Target, the polymer-forming cytoskeletal protein from Microbispora: MDGDLVVDGNITDVDDGAAALIVLGNLRARNIYLAGDAKLVVHGHVTAETFVGDMTDKLVMIHGDLRATVSIFWNEFCPDLVAGTLHGRTLAPAYLDLSTAPIGCLADPAPEAPLSRLLAPELLVTGAPGPDDLTEIGIRGDALRDRLLGGLPLTTTP

Starting binder: GKVTITKDGKIIYEQEFKSNHVQIHFIDAEIDGKIYNALKIDSADSAFLLYYDEKGNVQVKKLR

The predicted pose of the binder on its target:
């Protein structure tokens, strides 16, 4: 697609058919959720409130920056390329070492706020751990998937 | 929600949707006997195909 794509809303791509979205300019949305065999190629910048990648077997290449309030890399997901800077708070399990990821620059972290000030309360672990790899950092994967599929915000405020 | 596509500062596609949730991806679509790699913009309330015709002009086809 030639030009910029702006969605005042949420983008979800859970298609098993390996469909692609190719943006030659910039991409902007509220929530971006990539699961299944999703392919995303952006020549410019990606700007979002939340950017969530779920599982491997995707092609995610961002030739500019990934600018998100919150990014969540889940179930072994990592972008295949962020040529520019990864901005914002990135939440990922300990096994993912962002310093070795194909990311041009990691922005300096802001002071770390508790997750309760960042994420909707139903996303937070309050009892027995779930089966997801995000439980080690206090996030319920089942709730996360439900909110993303329902098109609901992940953060505490709009 | 709303989907806007801009090229060179000019809006080439804009559509409001009741849903705040869209799925956007390219598909191969047959339109008037020819196959295009069309951008499908799909929501609960409506869906559209966006494609470049043989002259390179942007075309929009409503699916539902």
């Amino acid at each position: 697609m030639d030009g910029d794509l702006v969605v005042d809303g949420n983008i979800t791509d859970v298609d098993d058919g390996a469909a692609a979205l190719i943006v030659l300019g910039n991409l902007r949305a509220r929530n971006i959720y990539l699961a299944g065999d999703a392919k995303l190629v952006v020549h410019g910048h990606v700007t979002a409130e939340t950017f969530v990648g779920d599982m491997t077997d995707k092609l995610v290449m961002i030739h500019g920056d990934l600018r998100a309030t919150v990014s969540i890399f889940w179930n072994e997901f990592c972008p295949d390329l962020v040529a520019g800077t990864l901005h914002g708070r990135t939440l990922a399990p300990a096994y993912l070492d962002l310093s070795t990821a194909p990311i041009g620059c990691l922005a300096d972290p802001a002071p770390e706020a508790p997750l309760s000030r960042l994420l909707a309360p139903e996303l937070l672990v309050t009892g027995a751990p779930g089966p997801d790899d995000l439980t080690e950092i206090g996030i319920r994967g089942d709730a996360l998937r439900d909110r993303l599929l329902g098109g609901l915000p992940l953060t505490t405020t709009p | 929600g709303k989907v806007t596509i801009t090229k060179d500062g000019k809006i080439i596609y804009e559509q409001e949707f009741k849903s705040n949730h869209v799925q956007i991806h390219f598909i191969d679509a047959e339109i008037d006997g020819k196959i295009y790699n069309a951008l499908k913009i799909d929501s609960a309330d409506s869906a559209f195909l966006l494609y470049y015709d043989e002259k390179g002009n942007v075309q929009v086809k409503k699916l539902r």

All structures and binding outcomes here are computed predictions, not measurements.

## Variant 1: H21->N

What happens with H21->N, in the binder's third strand?

Prediction: The mutation is expected to enhance affinity greatly, and it becomes the running best. Histidine hydrogen-bonds to target T12. Asparagine rests against T12 and hydrogen-bonds to target N10 and the backbone of L148 and L149. Its compact amide probably suits this spot because it can bridge a target strand and helix.

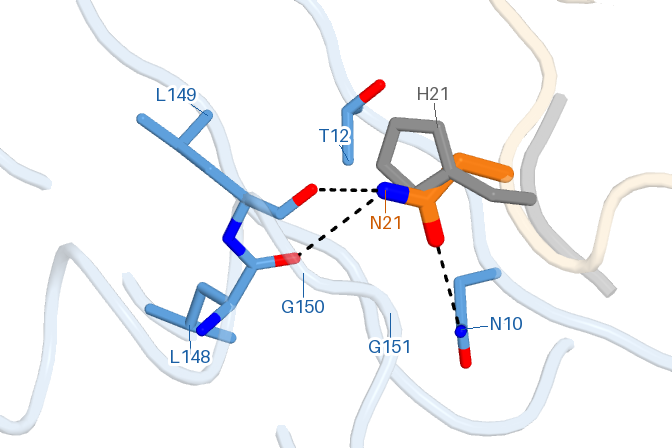
H21->N near target N10, T12, L148 and L149, with the old side chain gray, the new one orange and target residues blue. In every panel, a dashed line is a polar contact in that particular model; the discussion ignores those that don't recur across predictions.

## Variant 2: T4->S

How does T4->S fare in the binder's first strand?

Prediction: It underperforms in silico and is dropped. Both residues pair with target V6 through the backbone. Elsewhere, binder F26 gains contacts, but binder I5 loses target L5 and binder N21 loses N10 and T12. Threonine's branched side chain favors strands and may steady this one.

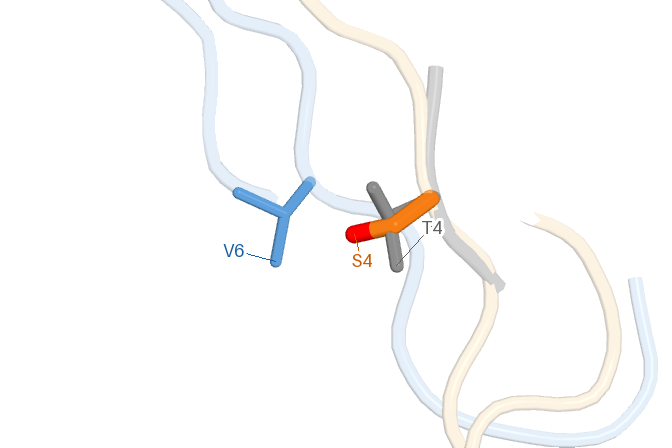
T4->S beside target V6.

## Variant 3: I24->Y

What does I24->Y do in the third strand?

Prediction: Expected affinity falls sharply, so isoleucine stays. I24 nestles against target L5 and L21. With tyrosine the binder shifts, and the residue instead meets target V7, G9, N10 and I11 and pairs with the T12 backbone. Binder N20 loses its backbone bond to N10. The ring seems too bulky for the original site.

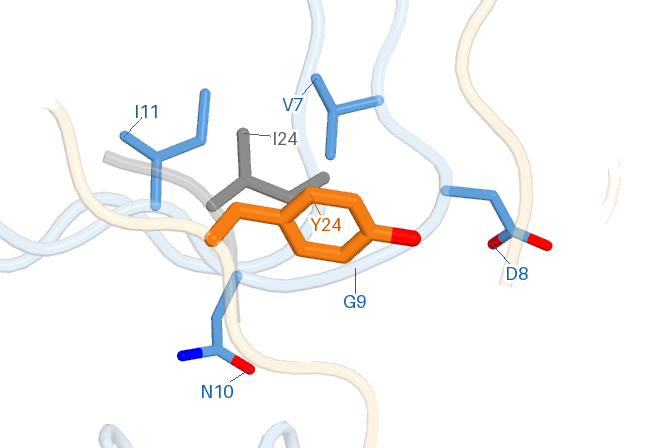
I24->Y near target V7, G9, N10 and I11, with the old binder overlaid on the new pose.

## Variant 4: I5->A

What follows from I5->A in the first strand?

Prediction: The variant ties with the running best in silico and is not kept. Isoleucine touches target M1 and L5, while alanine reaches only M1. Binder I12 takes up contact with M1 as binder L39 loses it. A large side chain appears optional here.

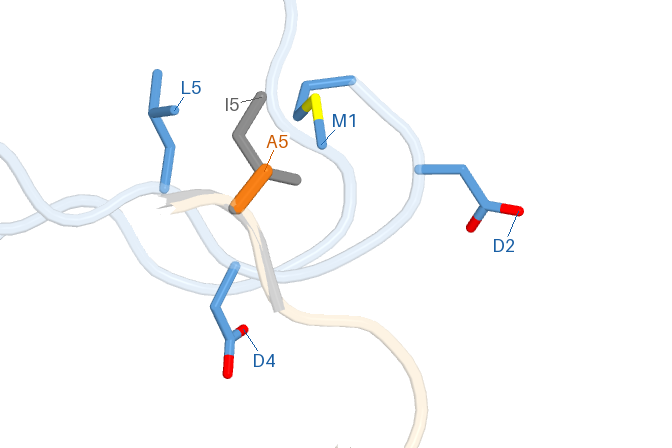
I5->A near target M1 and L5.

## Variant 5: K2->E

What comes of the charge reversal K2->E?

Prediction: Little change in affinity is expected, and lysine stays. Either residue pairs with the backbone of target D8. Glutamate brings a negative charge close to that aspartate at no evident cost, suggesting that the backbone matters most here.

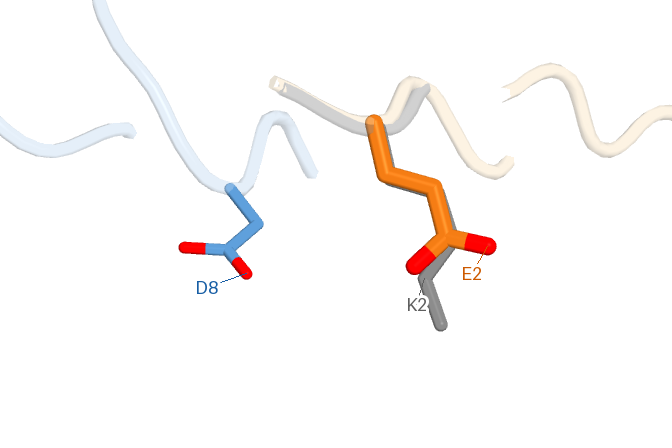
K2->E beside target D8.

## Variant 6: F26->Y

How does the third strand respond to F26->Y?

Prediction: Tyrosine outperforms phenylalanine in silico and joins the running best. Both rings lie against target M1 and I22, and both residues pair with the A20 backbone. Tyrosine adds a hydrogen bond to the backbone of M1, a likely source of the gain.

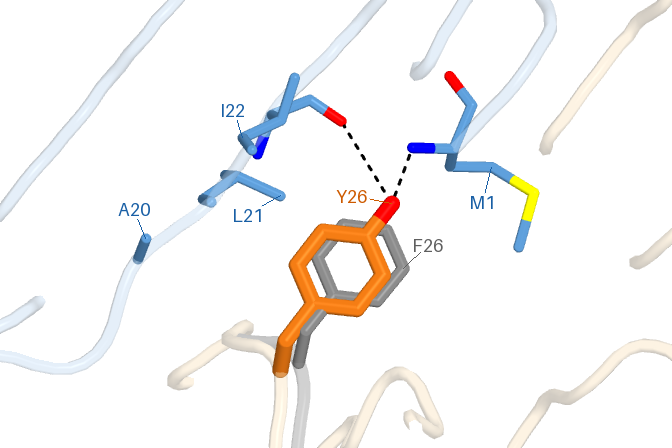
F26->Y among target M1, A20 and I22.

## Variant 7: N21->L

What is the effect of N21->L?

Prediction: Leucine is expected to reduce affinity, so asparagine remains. Though similar in size, leucine only rests against target T12 and L149, giving up the hydrogen bonds to N10 and the L148 and L149 backbone. This supports the idea that the amide's polar links matter.

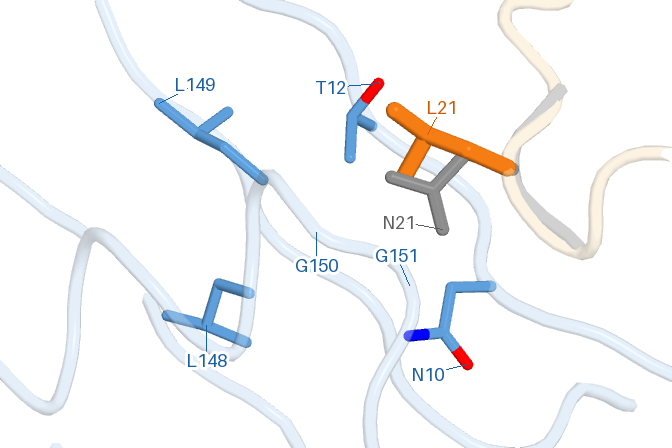
N21->L near target N10, T12, L148 and L149.

## Variant 8: I24->Y

How does I24->Y behave with binder Y26 in place?

Prediction: It underperforms badly in silico and is discarded. Where isoleucine sat against target L5 and L21, there are no reliable contacts to compare, because the binder's placement becomes uncertain. Tyrosine seems a poor fit in both backgrounds.

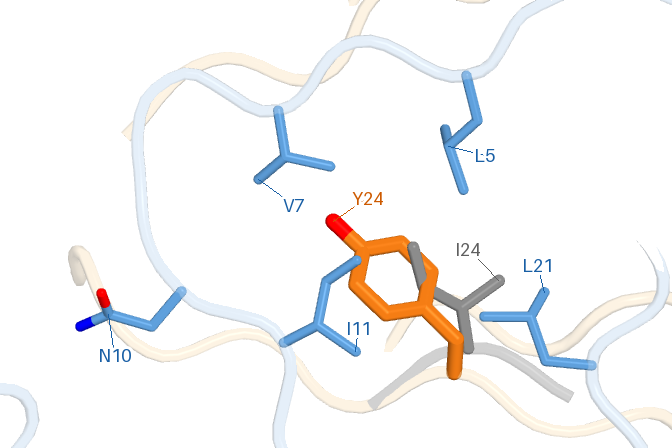
I24->Y near target L5, V7 and L21.

## Variant 9: V3->D and N20->L

What do V3->D in the first strand and N20->L in a loop do together?

Prediction: A large drop in affinity is expected, and neither is kept. V3 had touched target V7, and N20 had paired with the N10 backbone. The variant has no dependable binding position. A charge against hydrophobic V7 could be costly, but the mutations cannot be judged separately.

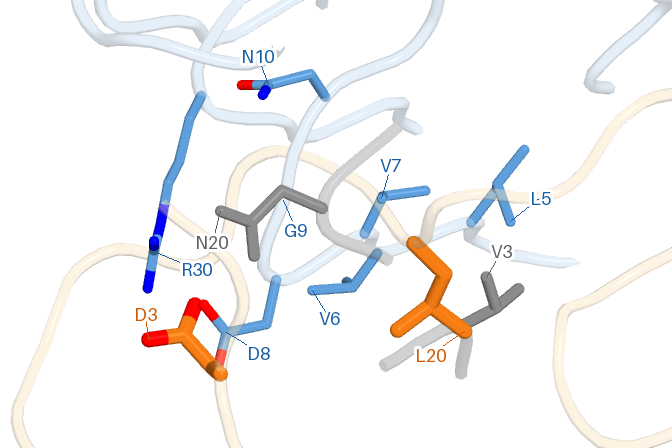
V3->D and N20->L near target V7 and N10, with the variant overlaid on the earlier pose.

## Variant 10: I24->S and L50->K

What about I24->S with L50->K, in the fifth strand?

Prediction: The pair falls far behind in silico and is rejected. The binder can no longer be placed with confidence. Serine is probably too small and polar to replace isoleucine against target L5 and L21. L50 had no consistent target contact, but lysine there might disturb the binder's fold.

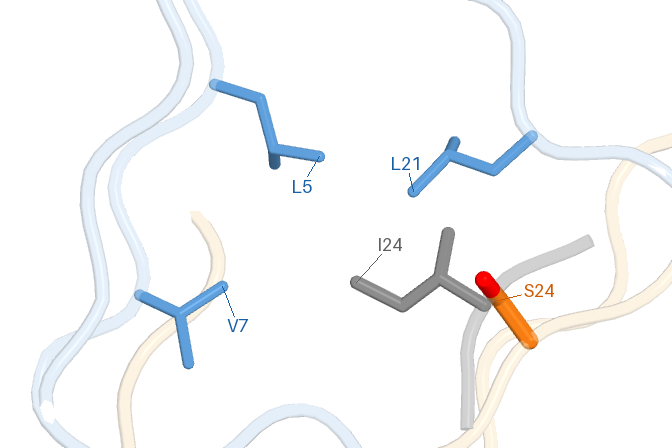
I24->S near target L5, V7 and L21, with the variant overlaid on the earlier pose.

## Variant 11: N20->D

How does N20->D play out in the loop?

Prediction: Expected affinity is essentially unchanged, and asparagine stays. Aspartate keeps the backbone pairing with target N10 and adds a salt bridge to target R30, while binder Q23 gains a hydrogen bond to D13. The cost of shedding water may offset these new polar contacts.

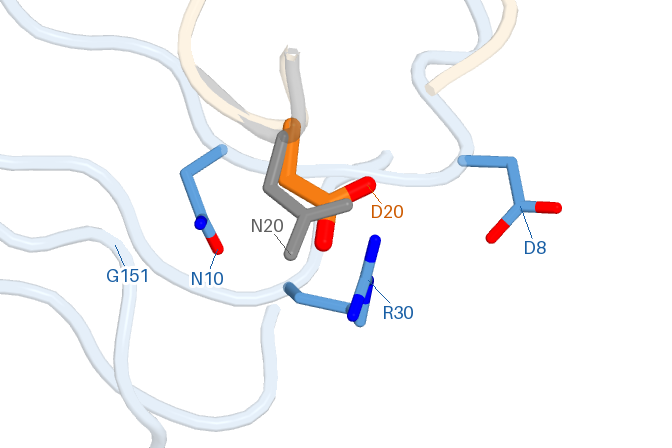
N20->D near target N10 and R30.

## Variant 12: I5->Y and V22->E

Where does combining I5->Y with V22->E lead?

Prediction: The combination underperforms in silico and is set aside. Tyrosine spreads beyond isoleucine's contacts, covering target M1 through L5 and hydrogen-bonding to the M1 backbone. Glutamate keeps valine's backbone pairing with target N10 and T12 but loses its contact with V7. That hydrophobic loss may outweigh the additions, though either mutation could be responsible.

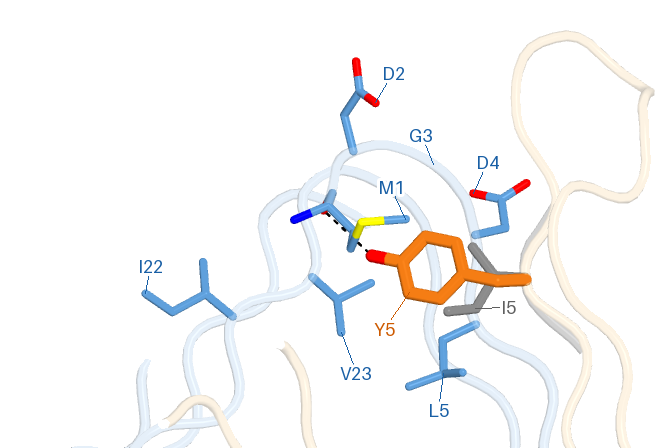
I5->Y along target M1 through L5.

## Variant 13: Y26->D and S46->A

What happens when Y26->D accompanies S46->A in the fifth strand?

Prediction: Together they are expected to enhance affinity, and both enter the running best. Aspartate gives up the ring's packing but hydrogen-bonds to the backbone of target I22 as well as M1, keeping the A20 pairing. Binder H25 now engages target D13, and binder N20 bonds to the G151 backbone. Position 46 has no lasting target contact either way. Polar anchoring at 26 is a plausible explanation, but alanine could also help through the fold.

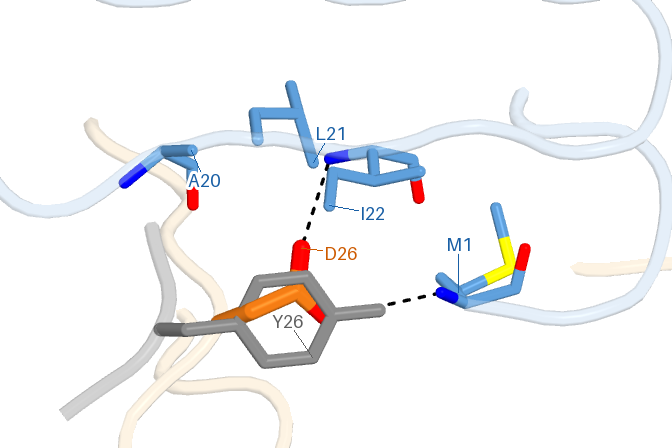
Y26->D among target M1, A20 and I22.

## Variant 14: G1->M and V60->T

How do G1->M and V60->T, near the binder's two ends, perform?

Prediction: They draw level with the running best in silico and are not adopted. Glycine only grazes target D8, whereas methionine lies against V7 and G9. Position 60 makes no sustained target contact in either form. Binder N20 loses its bond to G151, so gains and losses may cancel.

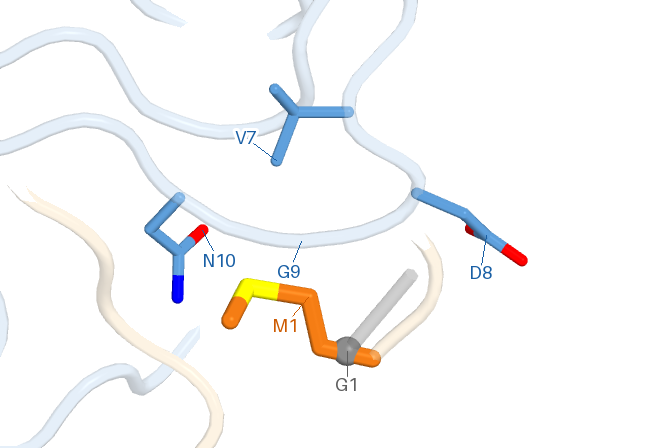
G1->M near target V7, D8 and G9.

## Variant 15: I5->S and D26->L

What results from I5->S plus D26->L?

Prediction: Affinity is expected to fall, and both are dropped. Serine only brushes target M1 and L5, which isoleucine contacted firmly. Leucine touches target I22 and keeps the A20 pairing, but loses aspartate's bonds to the M1 and I22 backbone. Since alanine was tolerated at 5, position 26 is the likelier cause, though serine may contribute.

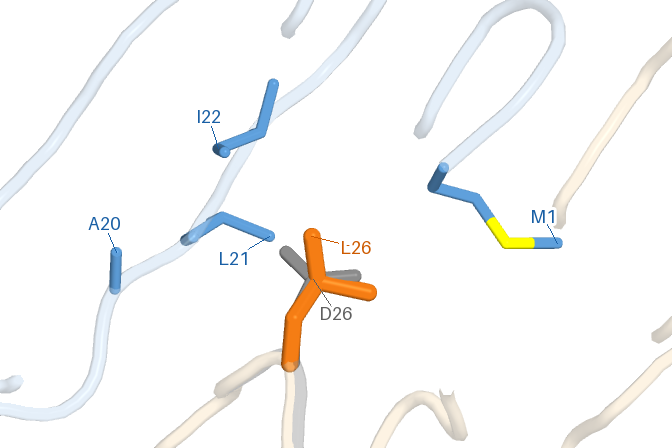
D26->L among target M1, A20 and I22.

## Variant 16: I24->F

How does I24->F compare?

Prediction: Phenylalanine underperforms in silico, so isoleucine remains. The ring keeps target L5 and L21 and adds V7 and I11, but binder V22 loses V7 and binder H25 loses D13. As with tyrosine, extra bulk seems to unsettle neighboring contacts.

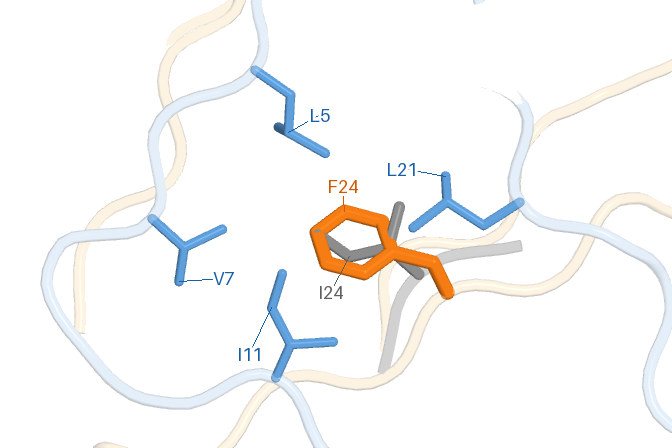
I24->F among target L5, V7, I11 and L21.

## Variant 17: S43->A

What does S43->A do in the fourth strand?

Prediction: No real change in affinity is expected, and serine stays. Neither residue holds a contact with the target, which fits the neutral result.

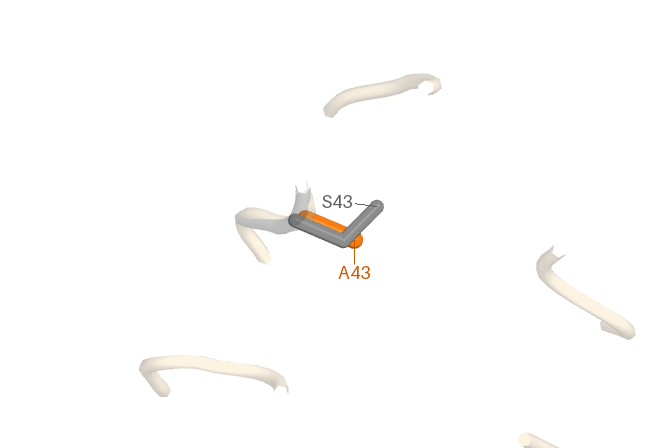
S43->A, with no target residue close enough to draw.

## Variant 18: G1->D and L39->F

What is the outcome of G1->D with L39->F, in the fourth strand?

Prediction: This pair is expected to reduce affinity steeply and is not kept. In place of glycine's glancing contact with target D8, aspartate touches G9 and hydrogen-bonds to the N10 backbone. Phenylalanine meets target M1, as leucine did, and binder N20 loses G151. These contacts do not explain so large a drop.

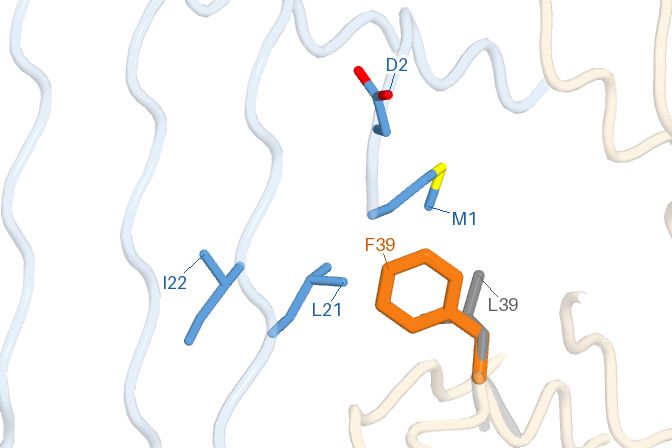
L39->F near target M1, D2, L21 and I22.

## What the target wants

The overall best is variant 13, which far outperforms the start in silico. It differs by H21->N, F26->D and S46->A.

Final binder: GKVTITKDGKIIYEQEFKSNNVQIHDIDAEIDGKIYNALKIDSADAAFLLYYDEKGNVQVKKLR

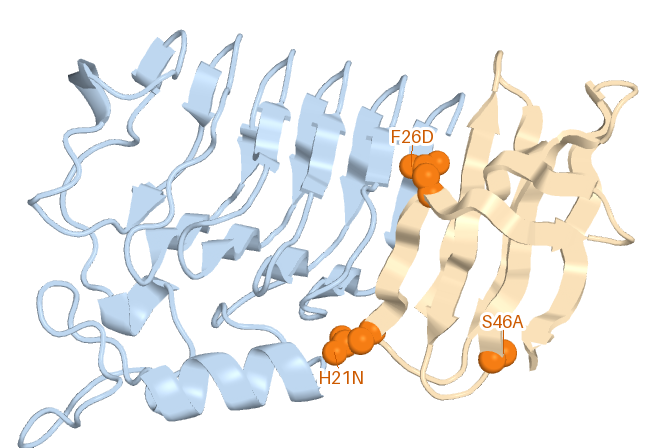
The final complex, with the target pale blue, the binder pale orange and side chains that differ from the start as orange spheres.

The predictions favor a binder that pairs backbone to backbone with the target along two strands. Binder K2, T4 and T6 meet target D8, V6 and D4, with threonine preferred over serine at 4. Binder N20, V22 and D26 pair with target N10, T12 and A20.

Between these strands, the modelled interface favors moderately sized hydrophobic side chains: isoleucine at binder 24 against target L5 and L21, and probably valines at 3 and 22 against V7. Polar groups that reach the target's backbone are favored nearby: asparagine at binder 21 for L148 and L149, and aspartate at 26 for M1 and I22, where tyrosine also beats phenylalanine. Binder positions 2, 5, 20 and 43 each tolerate the substitution tried there alone.

The predictions argue against aromatic rings at 24 and leucine at 21. Less certainly, because these came in pairs, they discourage serine at 24, acidic residues at 3 or 22, leucine at 26, and aspartate at 1 combined with phenylalanine at 39.